# Side-chain substitutions in a minibinder for hydrogenase maturation factor HybG

Target, HybG: MCIGVPAKIIEVGEDCHHFASAEVSGVTVKINISLVCEGSPQALVGRWVLLHVGFAMSLLDEEEALNTLEALKTMQMI

Starting binder, 72 residues: SEEREKLIIEIFDIFIEELNQIPPENPPLIRLELLQMVRFAKERPKEKPELIERFRERAKSPEILKLFEELL

This is the structural model for those sequences.
Amino acid sequence: MCIGVPAKIIEVGEDCHHFASAEVSGVTVKINISLVCEGSPQALVGRWVLLHVGFAMSLLDEEEALNTLEALKTMQMI
Amino acid sequence: SEEREKLIIEIFDIFIEELNQIPPENPPLIRLELLQMVRFAKERPKEKPELIERFRERAKSPEILKLFEELL
């Protein structure tokens, strides 16, 4: 079943309505950032987000993202 | 906006559905999903009261509801 997965934003468009590129465990995917993006999306480059159903749901700090990734790997979810 | 609020509610409903599908024998996964749901709600204070009410109405057990409220 689908659970939120940490992803790192690597590239953004001109505004919050453009999809961003994020990396999930070595795979690049396009994601909707409208729920976490305010003003200019450039501030999101390099940030971690919780990815769920194609949307960036929450901003995570790196410790939270890495801890979540480790938990998911331990549970064999990723 | 009204469209953004509707999207937030729809996504939270998906979280509830997914949580209710996790077997009770997997407490670590249940806790991880609840933490993600709590974070999502905390980041959206305008929508938070409605998200909490929807969870209270649809959580599959009093134990899961109690844990959700403790994590808030």
């Amino acid at each position: 079943m689908c659970i939120g997965v940490p992803a790192k934003i690597i590239e953004v468009g001109e505004d919050c309505h453009h999809f961003a590129s994020a990396e999930v465990s070595g795979v690049t995917v396009k994601i909707n950032i409208s729920l976490v993006c305010e003003g200019s999306p450039q501030a999101l480059v390099g940030r971690w987000v919780l990815l769920h159903v194609g949307f960036a749901m929450s901003l995570l700090d790196e410790e939270e993202a890495l801890n979540t990734l480790e938990a998911l790997k331990t549970m064999q979810m990723i | 906006s009204e469209e953004r609020e509707k999207l937030i509610i729809e996504i939270f409903d998906i979280f509830i559905e997914e949580l209710n599908q996790i077997p009770p024998e997997n407490p670590p996964l249940i806790r991880l999903e609840l933490l993600q749901m709590v974070r999502f709600a905390k980041e959206r204070p305008k929508e938070k009261p409605e998200l909490i009410e929807r969870f209270r109405e649809r959580a599959k057990s009093p134990e899961i509801l109690k844990l959700f409220e403790e994590l808030l």

The binder's first helix lay against HybG's Leu35, His52, Phe55 and Met57. Its second helix reached from a hydrophobic patch around target Ile3, Leu72 and Met75 to target Ser58, Leu60 and Glu64. All structures were modelled and all binding effects predicted from them, with nothing measured. Each round altered the parent sequence, the best design up to that point.

## Round 1

The binder substitutions were glutamine 21 to tryptophan, leucine 32 to methionine and glutamate 43 to serine. Gln21 had grazed target Met1, Leu32 had rested on target Ile3 and Leu72, and Glu43 had hydrogen-bonded to target Ser58.

The predicted verdict for binding was impairment. Met32 added target Ala71 and Met75, but Trp21 found no steady partner and Ser43 lost the hydrogen bond, perhaps being too short.

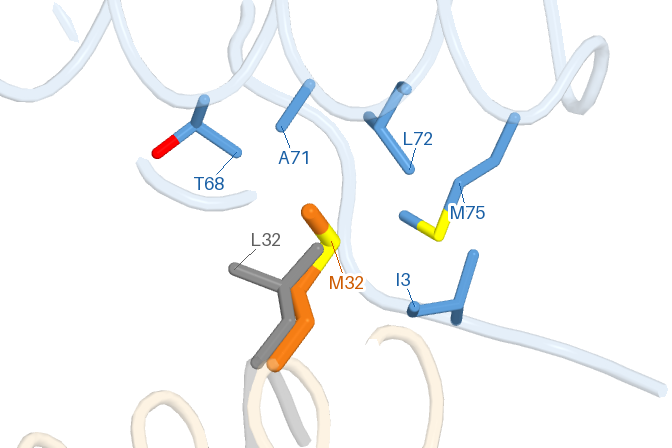
Binder leucine 32 (gray) to methionine (orange), with target Ile3, Ala71, Leu72 and Met75 in blue. Only one of the repeated predictions is pictured each time, with dashes for its possible hydrogen bonds; only those that persist from model to model count as bonds in the text.

## Round 2

Binder arginine 39 went to isoleucine and glutamate 43 to threonine. Both had touched target Ser58, and Arg39 had formed a salt bridge with target Glu64.

Computed binding was far weaker. Ile39 touched target Leu60 and Glu64, while Thr43 barely reached HybG. These shorter, branched residues probably offered too little to replace the lost polar bonds.

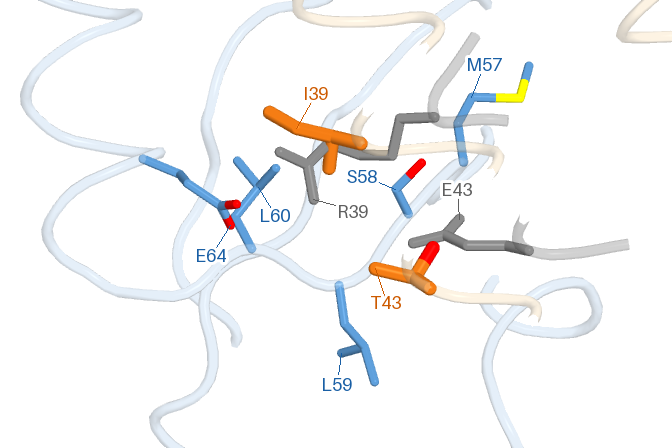
Binder arginine 39 to isoleucine and glutamate 43 to threonine, near target Ser58, Leu60 and Glu64.

## Round 3

This round changed binder phenylalanine 15 to methionine and glutamate 43 to glutamine. Phe15 had covered target His52 and Met57, and Glu43 had bonded to target Ser58.

The binder's predicted hold tightened, and this became the parent sequence. Met15 kept only Met57, while Gln43 hydrogen-bonded to the backbone of target Leu59. An amide can donate hydrogen bonds as well as accept them, which may have helped, though neither substitution was tested alone.

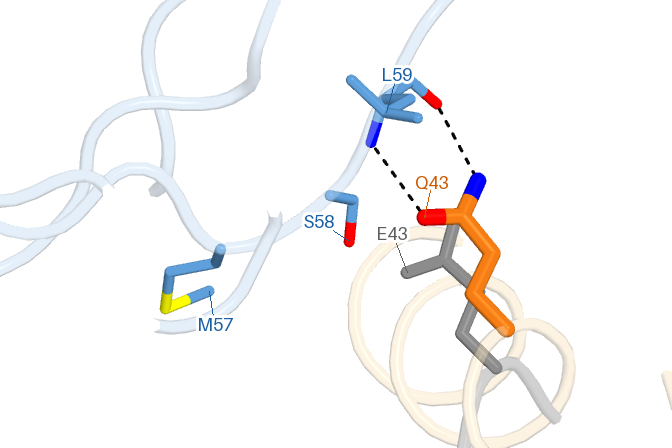
Binder glutamate 43 to glutamine, beside target Met57, Ser58 and Leu59.

## Round 4

Binder arginine 4 went to leucine, glutamine 36 to serine and arginine 44 to leucine. All had hydrogen-bonded to the target backbone: Arg4 at Leu35, Gln36 at Gly4, and Arg44 at Leu35 and Met57.

The complex was predicted to be far less stable. The replacements made little or no contact, so losing those backbone anchors was the likely cost.

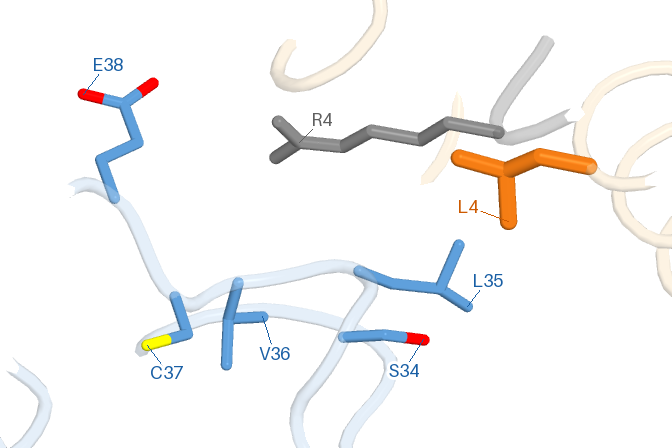
Binder arginine 4 to leucine, near target Ser34, Leu35 and Glu38.

## Round 5

Next came binder isoleucine 8 to alanine and arginine 39 to methionine. Ile8 had leaned on target Leu35, and Arg39 had lain across target Ser58 and Leu60 while pairing with Glu64.

Binding was expected to strengthen, and both substitutions were carried forward. Ala8 only brushed Leu35, while Met39 kept Ser58 and Leu60 without the salt bridge. An uncharged chain may be cheaper to bury beside Leu60, although Ala8 could also have contributed.

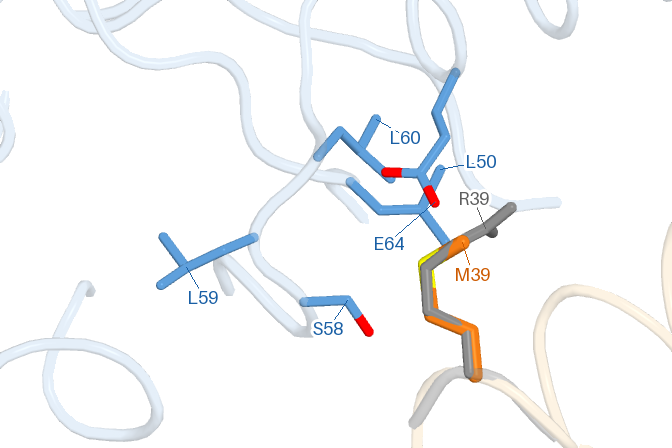
Binder arginine 39 to methionine, with target Ser58, Leu60 and Glu64.

## Round 6

Binder isoleucine 11 went to alanine, glutamate 18 to aspartate and glutamate 33 to phenylalanine. Ile11 had touched target Phe55 and Met57, Glu18 had hydrogen-bonded to target His52, and Glu33 had skimmed target Cys2 and Ile3.

Against the parent sequence, predicted binding was about equivalent, so nothing was kept. Ala11 lost Phe55, Asp18 retained the His52 bond, and Phe33 settled on Ile3 and His52. Gains and losses may have cancelled.

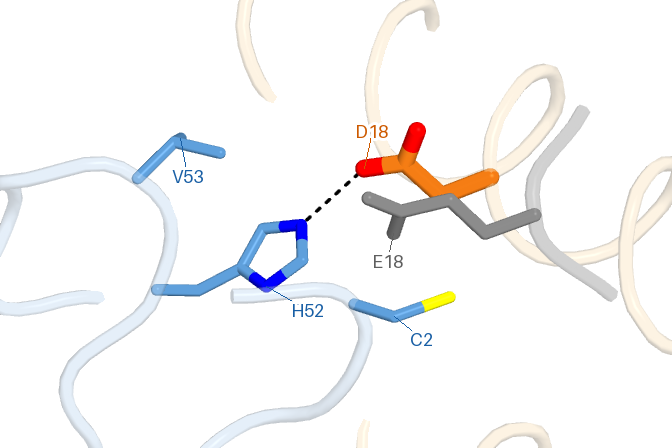
Binder glutamate 18 to aspartate, beside target Cys2, His52 and Val53.

## Round 7

The binder substitutions were glutamate 18 to tryptophan and leucine 29 to valine. Glu18 had engaged target Cys2 and His52, and Leu29 had sat among target Met1, Met75 and Met77.

The computed verdict was severe impairment. Trp18 reached Met1 and bonded to the Cys2 backbone but gave up His52, while Val29 kept only Met77. Either loss could have been responsible.

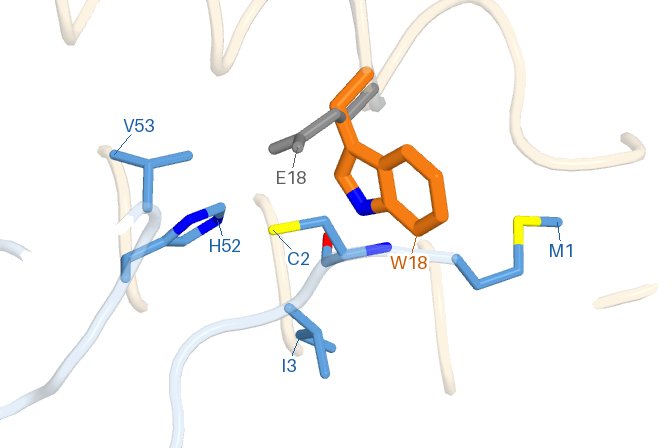
Binder glutamate 18 to tryptophan, near target Met1, Cys2 and His52.

## Round 8

Binder methionine 39 went back to arginine, and arginine 44 to phenylalanine. Met39 had rested on target Ser58 and Leu60, and Arg44 had bonded to the backbone of target Leu35.

Much weaker binding was computed. Arg39 regained its salt bridge, but Phe44 could only lie against Leu35, and binder Gln43 lost its backbone bond too. Those hydrogen bonds may have mattered more than the charge pair.

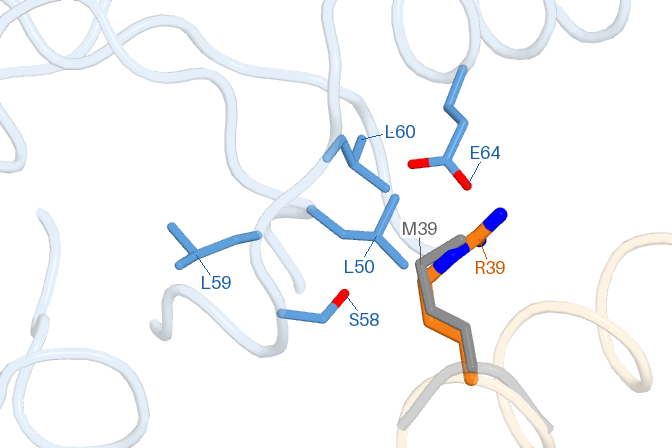
Binder methionine 39 to arginine, with target Ser58, Leu60 and Glu64.

## Round 9

This round combined binder glutamate 18 to aspartate, methionine 39 to arginine and glutamine 43 to histidine. Their target partners had been Cys2 and His52, Ser58 and Leu60, and Ser58 and Leu59, respectively.

The modelled hold loosened greatly. Asp18 kept its partners and Arg39 paired with target Glu64, but His43 lacked the bond to Leu59. Again, the salt bridge apparently failed to compensate for the other changes.

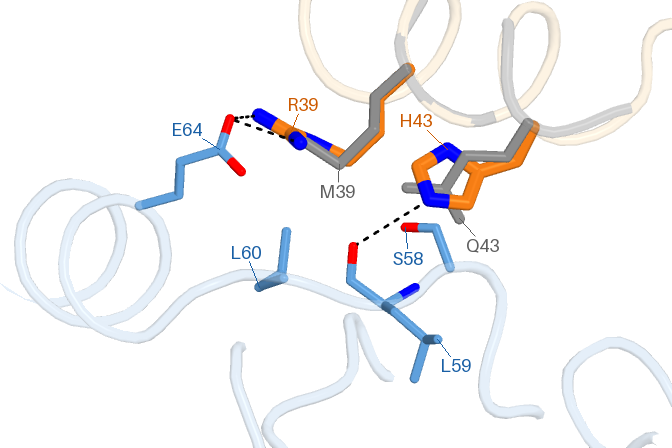
Binder methionine 39 to arginine and glutamine 43 to histidine, near target Ser58, Leu59 and Glu64.

## Round 10

Binder leucine 29 went to valine, phenylalanine 40 to aspartate and arginine 44 to isoleucine. Leu29 had touched target Met1, Met75 and Met77, Phe40 had covered target Leu35 and Met57, and Arg44 had bonded to the Leu35 backbone.

The predicted complex was much less stable. The binder could not be placed reliably, leaving no contacts to interpret. Putting a charge against Leu35 and Met57 was one plausible cause.

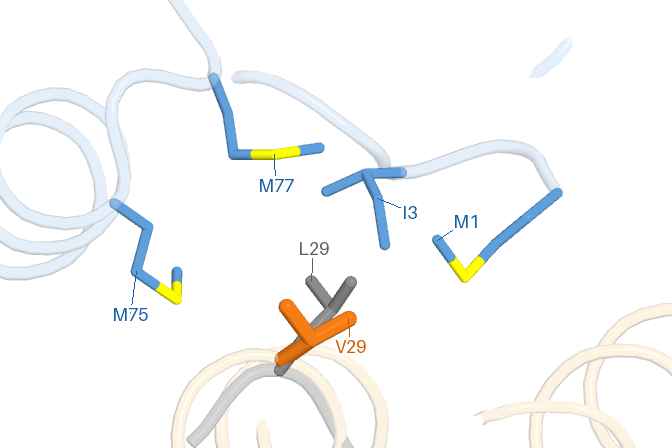
Binder leucine 29 to valine, with target Met1, Ile3, Met75 and Met77.

## Round 11

The binder substitutions were arginine 4 to leucine, isoleucine 14 to valine and methionine 39 to isoleucine. Arg4 had made polar bonds with target Ser34, Leu35 and Glu38, Ile14 had grazed target His52 and Val53, and Met39 had touched target Ser58 and Leu60.

Binding was expected to persist roughly unchanged, and the parent sequence stayed. Leu4 rested on Ser34, Val14 brushed His52 and Ile39 kept Leu60. Arg4's polar bonds therefore seemed dispensable here.

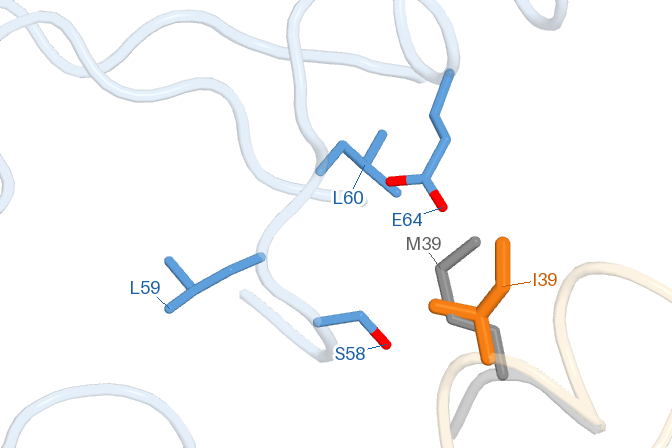
Binder methionine 39 to isoleucine, beside target Ser58 and Leu60.

## Round 12

Binder arginine 4 went to tyrosine, as did leucine 32. Arg4 had engaged target Ser34, Leu35 and Glu38, and Leu32 had nestled against target Ile3, Leu72 and Met75.

Compared with the parent sequence, predicted binding was weaker. Tyr4 hydrogen-bonded to target His17 and Tyr32 to the backbone of target Gly4, which binder Gln36 released. The larger ring at position 32 may have displaced a useful neighbour.

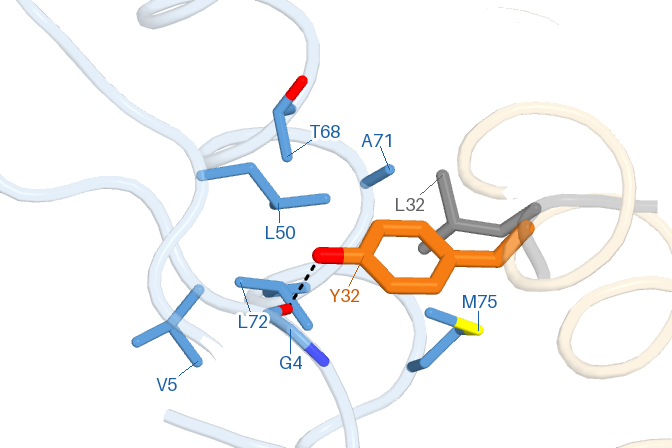
Binder leucine 32 to tyrosine, among target Gly4, Thr68, Leu72 and Met75.

## Round 13

Next came binder methionine 15 to isoleucine and glutamine 43 to isoleucine. Met15 had touched target Met57, while Gln43 had lain on target Ser58 and bonded to Leu59.

The predicted verdict was essentially no change, and neither was kept. Ile15 shifted to target His52, and Ile43 retained only Ser58. The Leu59 bond thus seemed replaceable, and was unlikely to explain earlier outcomes alone.

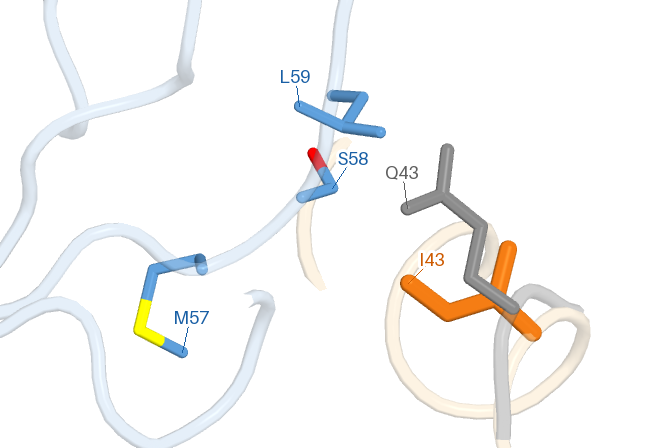
Binder glutamine 43 to isoleucine, near target Met57, Ser58 and Leu59.

## Round 14

Binder glutamine 21 went to tyrosine and leucine 32 to methionine. Gln21 had lacked a steady partner, whereas Leu32 had touched target Ile3, Leu72 and Met75.

Computed binding was about unaltered, leaving the parent sequence in place. Tyr21 stayed unengaged, and Met32 kept leucine's partners while adding target Ala71. Methionine appeared tolerable, suggesting that the setback in round 1 came from its companions.

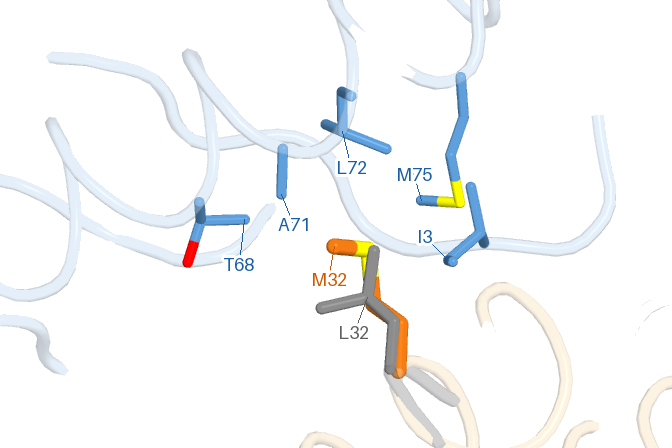
Binder leucine 32 to methionine, with target Ile3, Ala71, Leu72 and Met75.

## Round 15

This round changed binder arginine 4 to histidine, leucine 7 to alanine and leucine 32 to lysine. Arg4 had bonded to target Ser34, Leu35 and Glu38, Leu7 had touched target Leu35 and Phe55, and Leu32 had occupied the patch around target Leu72.

The predicted hold loosened sharply, and no trustworthy arrangement of the complex emerged. Charge in a hydrophobic patch and lost bulk at position 7 were possible reasons.

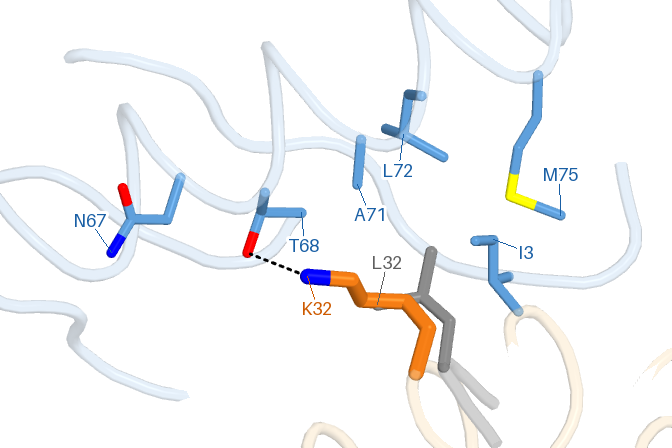
Binder leucine 32 to lysine, near target Ile3, Leu72 and Met75.

## Round 16

Binder alanine 8 went to leucine and isoleucine 14 to tryptophan. Ala8 had only brushed target Leu35, and Ile14 had skimmed target His52 and Val53.

The complex was predicted to be less stable. Leu8 nevertheless pressed against Leu35 and Trp14 against Val53. Binder Arg4 lost its bond to target Ser34, but the contacts did not clearly explain the result.

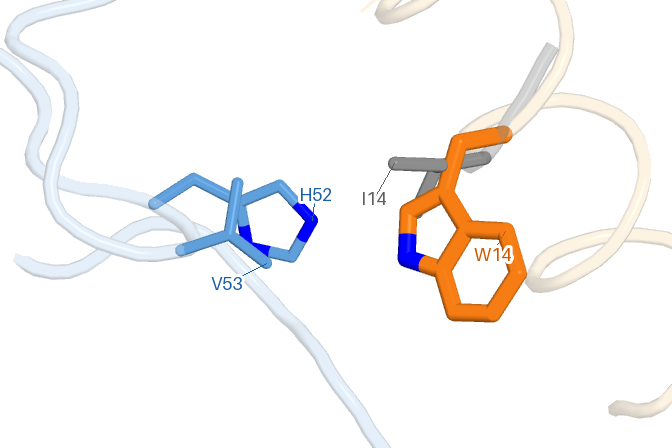
Binder isoleucine 14 to tryptophan, beside target His52 and Val53.

## Round 17

The binder substitutions were isoleucine 11 to arginine, glutamate 18 to aspartate and arginine 44 to glutamine. Ile11 had rested on target Phe55 and Met57, Glu18 had engaged target Cys2 and His52, and Arg44 had bonded to the backbone of target Leu35.

Binding was expected to strengthen, and all three were kept. Arg11 preserved isoleucine's contacts, added Leu35 and hydrogen-bonded to the target backbone at His52 and Val53. Asp18 added target Met1 and a bond to the Cys2 backbone, while Gln44 maintained the Leu35 bond. Arginine's nonpolar stem and polar tip plausibly suited this mixed surface, though the credit could not be divided.

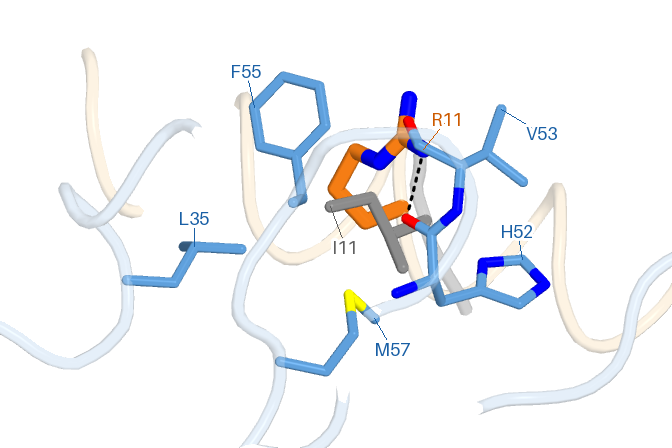
Binder isoleucine 11 to arginine, among target Leu35, His52, Val53, Phe55 and Met57.

## The resulting design and what HybG wants

The best design came from round 17: SEEREKLAIERFDIMIEDLNQIPPENPPLIRLELLQMVMFAKQQPKEKPELIERFRERAKSPEILKLFEELL

It carried Ala8, Arg11, Met15, Asp18, Met39, Gln43 and Gln44, and its predicted binding was far better than that of the starting binder.

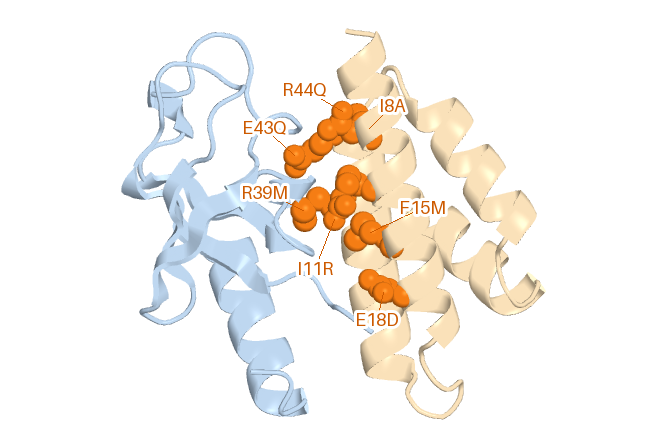
The final complex, with HybG pale blue, the binder pale orange and side chains that differ from the start as orange spheres.

Because substitutions always came in groups, preferences at single positions remained inferences. The predictions favored hydrophobic binder residues over both nonpolar patches: Leu7, Met15 and Phe40 around target Leu35, Phe55 and Met57, and Leu29 with leucine or methionine at 32 around target Ile3, Leu72 and Met75. Beside target Leu60, they favored methionine over arginine at binder position 39, despite arginine's salt bridge.

They also favored polar side chains that reached the target backbone: binder Arg11 to His52 and Val53, Asp18 to Cys2, Gln36 to Gly4, and glutamine or arginine at 44 to Leu35. Either acidic residue at 18 preserved the hydrogen bond to target His52. Position 43 suited glutamine but tolerated isoleucine, both of which stayed against target Ser58.

The changes to avoid, judging by the groups predicted to bind more weakly, were charge at binder positions 32 or 40, shorter side chains at 29 or 36, serine, threonine or histidine at 43, large aromatic rings at 14, 18 or 32, and hydrophobic residues at 44.